Biochemist: The starting design is a 69-residue minibinder against an arsenate reductase of the glutaredoxin family from Desulfobacteraceae.

Target: MTDAGKEGIDLESAWERIKQYDIVHIGKGKKVLTFSPDETNREEILKSAIGRSGNLRAPTIEIDKMLMIGYNDEMYQRVMD

Starting design: SSRRERVVRVFDLLYPQYMGPDSGVSEHTKRLLRELMEKIERAYREGASFEELKRIFRELLAIVGELSQ

Predicted complex (target, then binder):
Amino acid sequence: MTDAGKEGIDLESAWERIKQYDIVHIGKGKKVLTFSPDETNREEILKSAIGRSGNLRAPTIEIDKMLMIGYNDEMYQRVMD
Amino acid sequence: SSRRERVVRVFDLLYPQYMGPDSGVSEHTKRLLRELMEKIERAYREGASFEELKRIFRELLAIVGELSQ
Repeated sequence: MTDAGKEGIDLESAWERIKQYDIVHIGKGKKVLTFSPDETNREEILKSAIGRSGNLRAPTIEIDKMLMIGYNDEMYQRVMD
Repeated sequence: SSRRERVVRVFDLLYPQYMGPDSGVSEHTKRLLRELMEKIERAYREGASFEELKRIFRELLAIVGELSQ
């Protein structure tokens, strides 16, 4: 069986990108998690941001120094204001 | 940048993720998304208020919410 790594994102590479942002919002169904990324929350961020596929939850968009991972209605409405 | 500009910018950032050939999005839904993109761009150029742009944005969110299931 081929390694799922071909279809997943390397966690260290994902973290290097995520830690560049001032704020990260993660939408998981009805939940929204919000972080200012640093080493104390790295594990929780990666656990929340990576979906079952092993990739960042879709959609993922970058607005200035803010990263939006996954989808949640309130998350997107709040970021507009 | 204004609240009006931010609405359009978020549209611009979301739209390409659904329009690619590998997105899994139906041609019907791509047509709806294209129509919404044109609608918000036109409204923005014509000076529509933030509240009107936000109404159009909510139409986008309904589609994105369905696609994210």

How does it sit?

Structural biologist: Its first and third helices face the target. On helix 1, Val10, Leu13 and Leu14 cover a hydrophobic patch formed by target Pro59, Ile61, Ile63, Tyr76 and Met80. Binder Gln17 hydrogen-bonds to the backbone of target Thr60, while Arg3 and Arg9 form salt bridges with target Asp81 and Asp64. On helix 3, Phe57 meets target Met80, and Leu61, Val64 and Ser68 gather around target Tyr71. All structures and binding effects here are predictions, not measurements.

Biochemist: What does L13Q do on helix 1?

Structural biologist: The mutant outperforms the starting design in silico and becomes the current lead. Like leucine, glutamine rests against target Ile61, but it also hydrogen-bonds to the backbone of target Glu62. Satisfying an exposed strand backbone plausibly explains the gain. Meanwhile, binder Val10 trades target Tyr76 and Met80 for Ile61, and binder Leu61 loses its backbone hydrogen bond to target Tyr71.

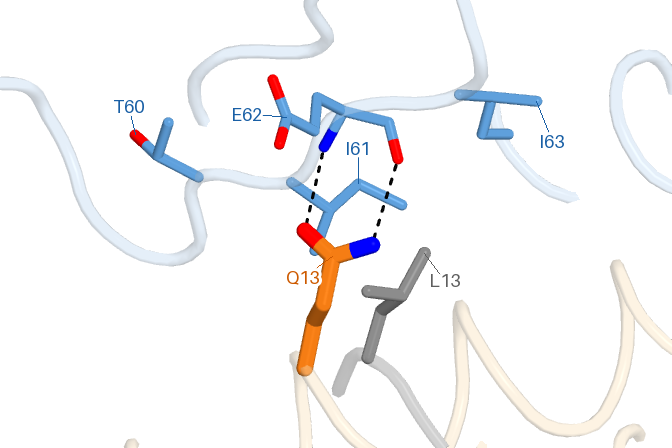
L13Q, with the old side chain gray, the new one orange, and target Thr60, Ile61, Glu62 and Ile63 blue. The close-ups each come from a single predicted structure, whose polar contacts are dashed; the description keeps to bonds found in a majority of the models.

Biochemist: With Gln13 carried forward, what about V64F on helix 3?

Structural biologist: By the model, it is far less likely to bind than the current lead. Both valine and phenylalanine contact target Tyr71, so the ring finds no new partner, though binder Arg9 gains a salt bridge to target Asp64. The space beside this target loop may suit a compact side chain.

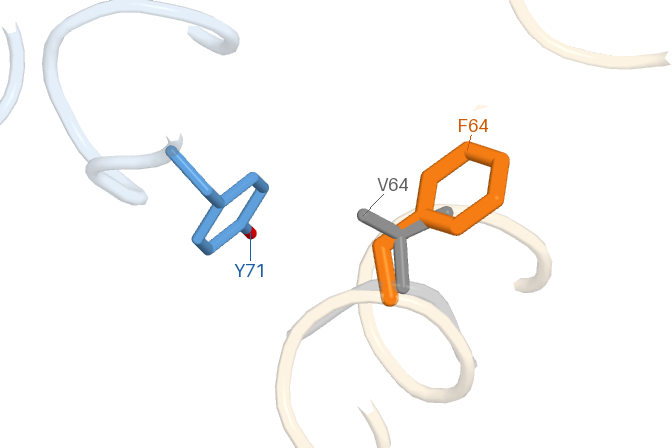
V64F beside target Tyr71.

Biochemist: And Y18M, R58T and V64R together?

Structural biologist: That mutant underperforms by a wide margin in silico. On helix 1, methionine gives up the contact Tyr18 makes with target Pro59. On helix 3, threonine loses Arg58's faint touch on target Gln77, while Arg64 still meets target Tyr71. Losing a ring against proline could matter, as could a long, charged residue at 64, but their effects are not separated.

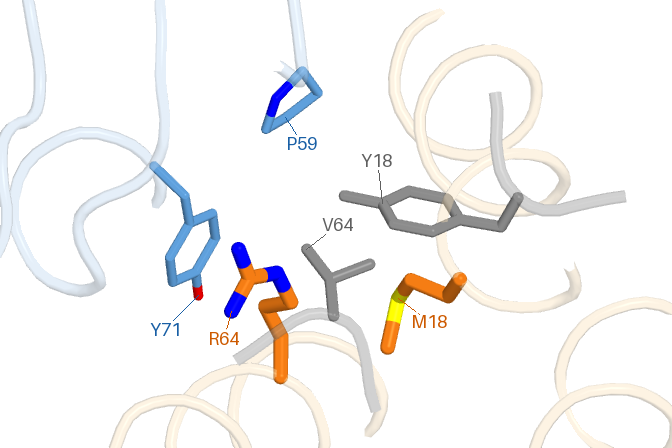
V64R and Y18M with target Pro59 and Tyr71.

Biochemist: How do F57Y, L61W and G65V fare on helix 3?

Structural biologist: Binding becomes much less likely, by the model. Tyr57 keeps target Met80, Trp61 spans target Tyr71 and Tyr76, and Val65 leans on that same Tyr71, which glycine only grazes. Binder Lys54, however, leaves target Met80. All three replacements add bulk, so crowding on this face is a reasonable guess.

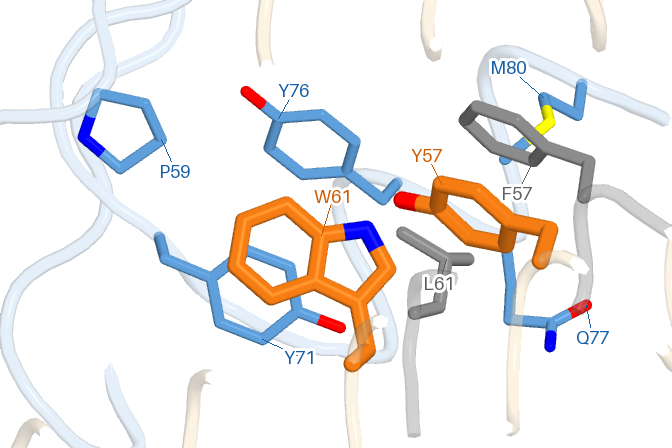
L61W and F57Y near target Tyr71, Tyr76 and Met80.

Biochemist: What happens with V10I, Q17H and S68W?

Structural biologist: In silico, they heavily underperform the current lead. Ile10 adds target Tyr76, and Trp68 reaches beyond target Tyr71 to Ala58 and Pro59. His17 stays against that proline but loses glutamine's hydrogen bond to the target Thr60 backbone, and binder Leu14 leaves target Ile61. The missing bond may outweigh the added packing, though no replacement can be singled out.

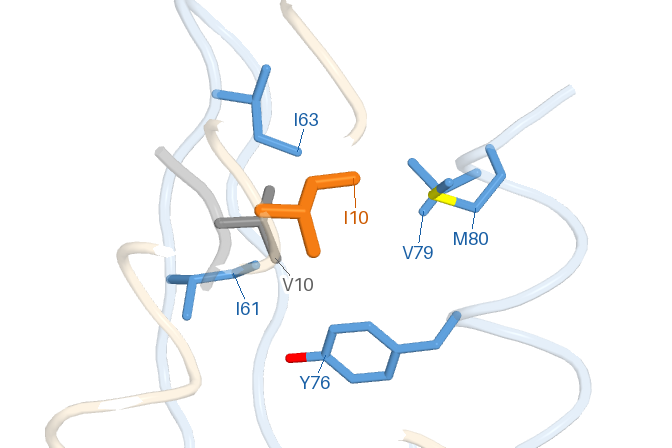
V10I among target Ile61, Ile63 and Tyr76.

Biochemist: What about G65E alone?

Structural biologist: The model makes it far less likely to bind. Glycine lies just within reach of target Tyr71, whereas glutamate finds no lasting partner and the binder shifts. Binder Phe57 gains target Tyr76, and binder Lys54 loses target Met80. Since valine here also belongs to a poor mutant, this spot may have little room for a side chain.

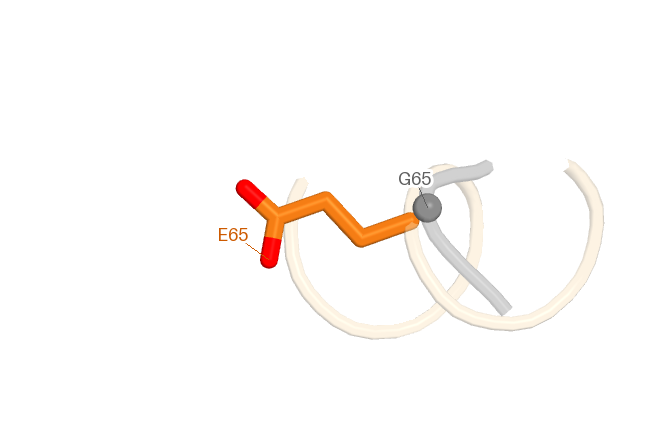
G65E, with the old binder laid onto the new pose.

Biochemist: And R6V, on helix 1?

Structural biologist: It underperforms severely in silico. Arg6 only brushes target Ile63, Val79 and Met80, yet with valine the binder cannot be placed reliably. Those light contacts do not explain so large an effect. Valine's branching near the backbone, generally unfavorable in helices, might contribute.

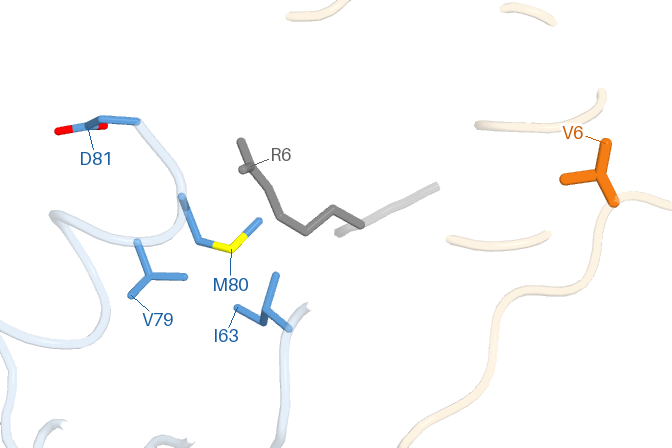
R6V laid onto the earlier pose, near target Ile63, Val79, Met80 and Asp81.

Biochemist: What comes of pairing Q13H with L14R?

Structural biologist: The pair is much less likely to bind, by the model. No dependable arrangement emerges, so the new contacts are unknown. In the current lead, Gln13 bonds to the target Glu62 backbone and Leu14 nestles among target Pro59, Ile61 and Tyr76. Burying a charge there would probably be costly, and histidine may not reproduce the bond.

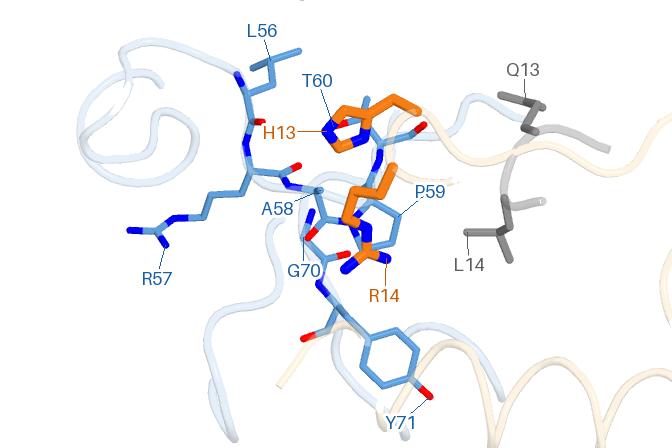
Q13H and L14R laid onto the earlier pose, near target Ala58, Pro59, Thr60 and Tyr71.

Biochemist: How about R6W with S68V?

Structural biologist: This mutant greatly underperforms in silico. Tryptophan turns arginine's glancing contacts with target Ile63, Val79 and Met80 into full packing, Val68 keeps serine's contact with target Tyr71, and binder Arg9 pairs with target Asp64. The contacts do not account for the decline.

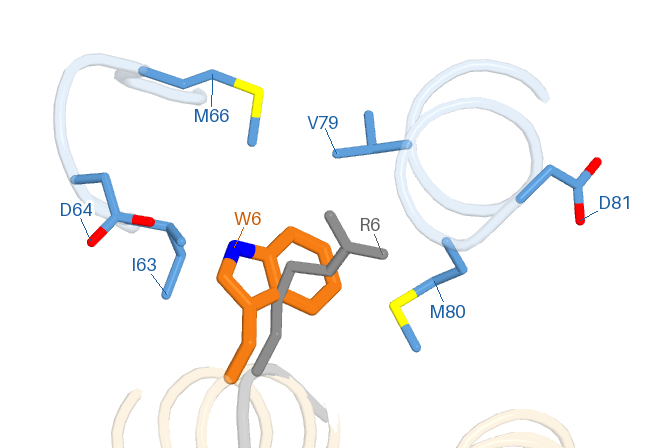
R6W beside target Ile63, Val79 and Met80.

Biochemist: What do F57L and R58N do on helix 3?

Structural biologist: Together they outperform the current lead in silico, and both are carried forward. Leucine holds target Met80 with less bulk than phenylalanine, while Asn58 hydrogen-bonds to target Gln77, which arginine only skims. Binder Val10 also gains target Tyr76, and binder Arg9 bridges to target Asp64. The smaller pair may fit this target helix better, but neither earns the credit alone.

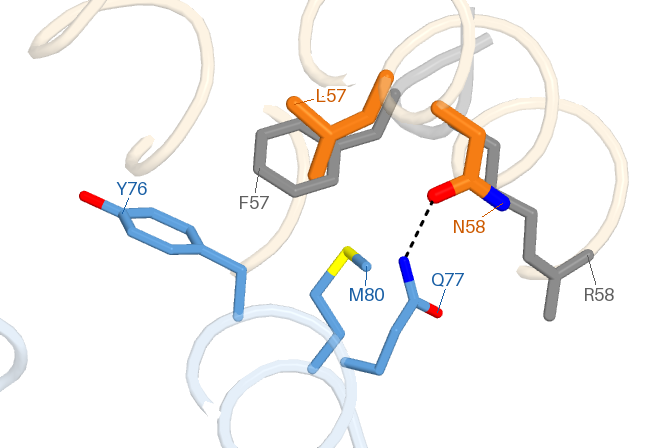
F57L and R58N facing target Tyr76, Gln77 and Met80.

Biochemist: From there, what about V10I, L14I and S68E?

Structural biologist: By the model, this mutant is more likely to bind, and it becomes the current lead. Ile10 retains valine's partners, target Ile61, Ile63 and Tyr76. Ile14 keeps target Pro59 and Tyr76 but releases Ile61. Glu68 lies against target Ala58, whereas serine hardly reaches target Tyr71. Binder Leu61 gains target Met80, and binder Arg9 loses its salt bridge. A closer hydrophobic fit could explain the gain. V10I also appears in an earlier, poor mutant, so the accompanying residues evidently matter.

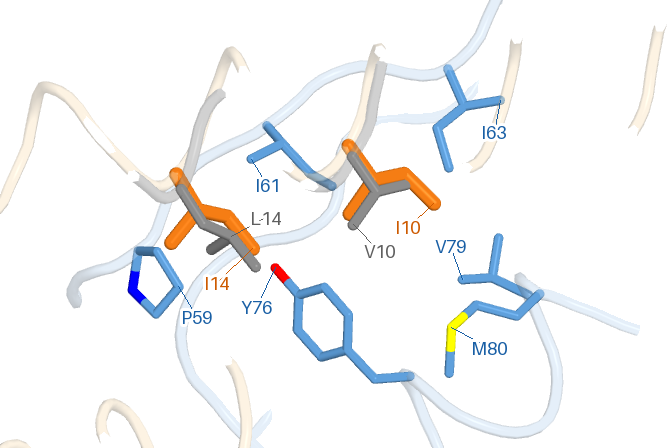
V10I and L14I with target Pro59, Ile61, Ile63 and Tyr76.

Biochemist: What follows from L61K and E68L?

Structural biologist: The mutant underperforms sharply in silico. Leu61 spans target Tyr71, Tyr76 and Met80, but lysine keeps only Tyr71. Residue 68 moves from target Ala58 to Tyr71, and binder Val64 loses target Pro59 and Tyr71. A charge at 61 probably suits this hydrophobic surface poorly, although Leu68 may share the blame.

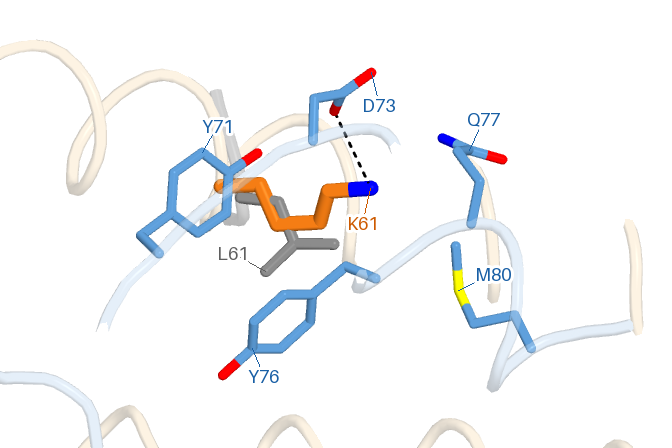
L61K near target Tyr71, Tyr76 and Met80.

Biochemist: And I10Q, Q13K and N58K?

Structural biologist: They leave the design far less likely to bind, by the model. Gln10 merely grazes the target strand that isoleucine covers. Neither lysine finds a steady partner, so the hydrogen bonds to target Glu62 and Gln77 disappear. Binder Ile14 also loses target Tyr76, and binder Leu61 loses target Met80. Reduced packing and lost polar anchors presumably act together.

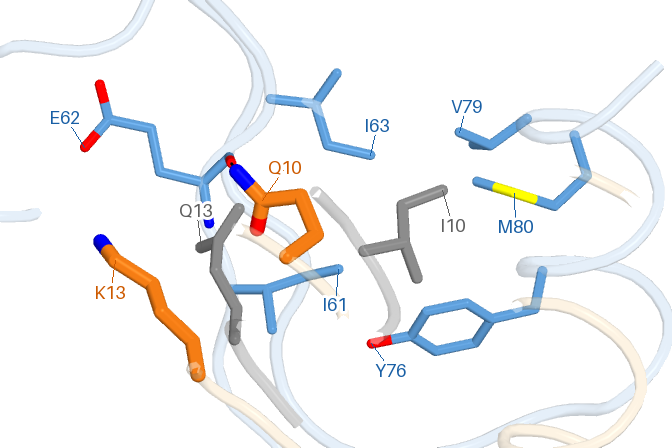
I10Q and Q13K with target Ile61, Glu62, Ile63 and Tyr76.

Biochemist: How does a mutant with R6E, K54R and L61F compare?

Structural biologist: It roughly matches the current lead in silico and is not carried forward. Glu6 settles against target Met80, as do binder Arg3 and Val7. Arg54 exchanges lysine's contact with target Met80 and salt bridge to Asp81 for hydrogen bonds to the target backbone at Gln77 and Val79. Phe61 keeps target Tyr76 but swaps Tyr71 and Met80 for Val79. Binder Ile10, Ile14 and Leu57 all lose some packing, so gains and losses may cancel.

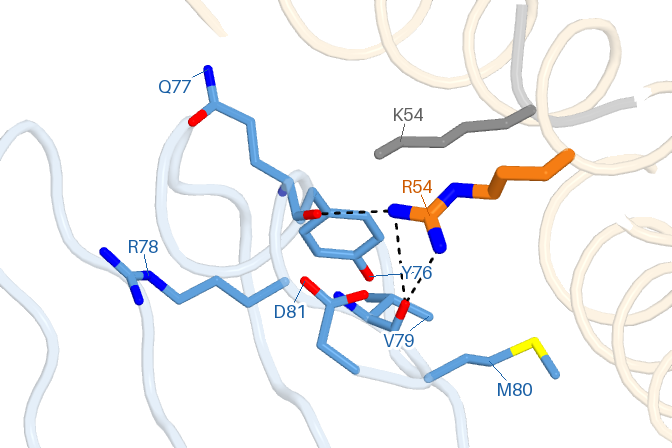
K54R near target Gln77, Val79, Met80 and Asp81.

Biochemist: What does R6L do by itself?

Structural biologist: Binding is about equally likely, by the model, so Arg6 stays. Leucine rests on target Ile63 in place of arginine's scattered light contacts, while binder Leu61 loses target Met80. Arginine thus seems dispensable, and the contrast with valine could reflect leucine's greater ease in a helix.

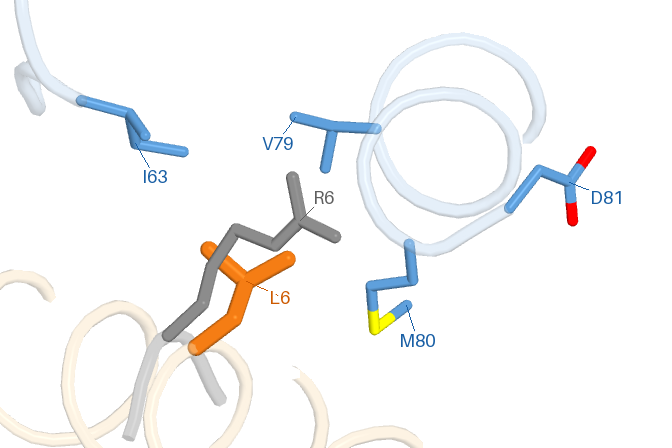
R6L with target Ile63, Val79, Met80 and Asp81.

Biochemist: What about K54R, N58Q and E68R?

Structural biologist: That combination underperforms the current lead in silico. Arg54 preserves lysine's contact with target Met80 and its salt bridge to Asp81. The longer Gln58 lies against target Met80 instead of bonding to Gln77, and Arg68 leaves target Ala58 for a fleeting touch on target Arg52. The lost bond or the approach of like charges could be responsible.

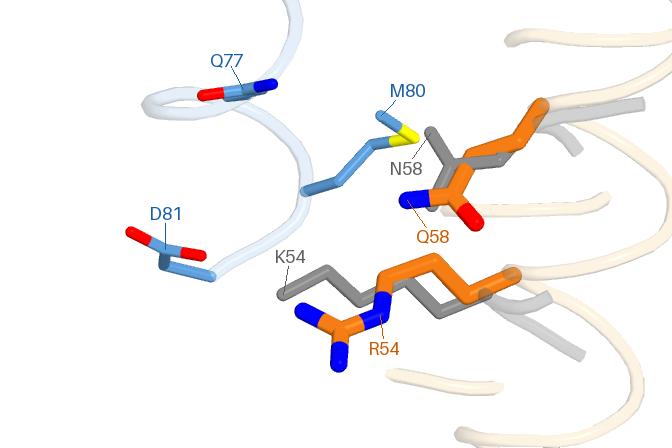
K54R and N58Q beside target Gln77, Met80 and Asp81.

Biochemist: And I14W, N58H and E68Y?

Structural biologist: By the model, this mutant is far less likely to bind. Its placement is too uncertain to assign contacts. Rings replace Ile14 against target Pro59 and Tyr76, Asn58 at target Gln77, and Glu68 at target Ala58. They may be too bulky, but that is conjecture.

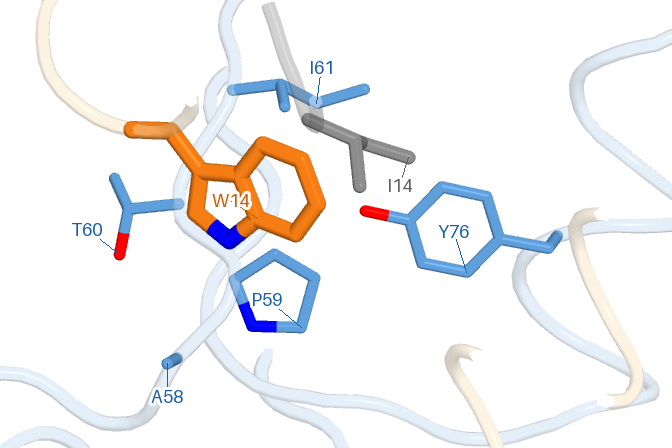
I14W laid onto the earlier pose, near target Pro59, Ile61 and Tyr76.

Biochemist: Which design is best overall?

Structural biologist: The one carrying V10I, L13Q, L14I, F57L, R58N and S68E. It far outperforms the starting design in silico, and its interface is predicted with confidence.

Final design: SSRRERVVRIFDQIYPQYMGPDSGVSEHTKRLLRELMEKIERAYREGASFEELKRILNELLAIVGELEQ

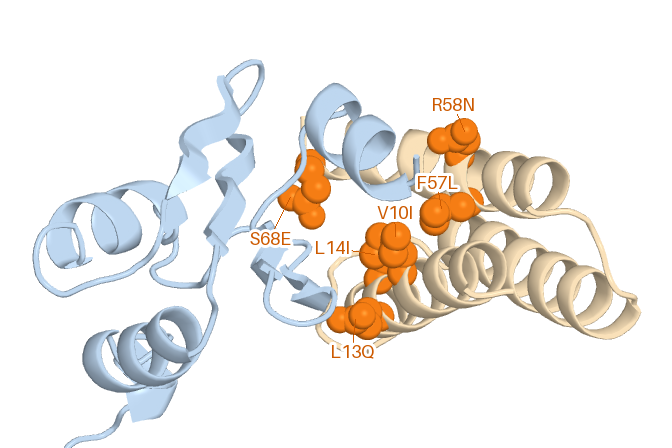
The final complex, with the target pale blue, the binder pale orange and side chains that differ from the start as orange spheres.

Biochemist: So what does this target want from a binder?

Structural biologist: The predictions favor medium-sized hydrophobic side chains bordered by polar anchors. On helix 1, that means isoleucines at 10 and 14 over target Pro59, Ile61, Ile63 and Tyr76, with glutamines at 13 and 17 bonding to the target strand's backbone. Of the retained replacements, only L13Q shows its benefit in isolation.

On helix 3, they favor Leu57, Leu61 and Val64 across target Met80, Tyr76 and Tyr71. Around these sit a short amide at 58 for target Gln77, a positive charge at 54 for target Asp81, and Glu68 against target Ala58.

They disfavor valine at binder position 6, large residues at 64 and replacing Gly65. Combined replacements also argue, less directly, against polar or charged residues at 10, 14 and 61, and against giving up the amide hydrogen bonds. Extra contacts from a larger side chain do not by themselves improve predicted binding.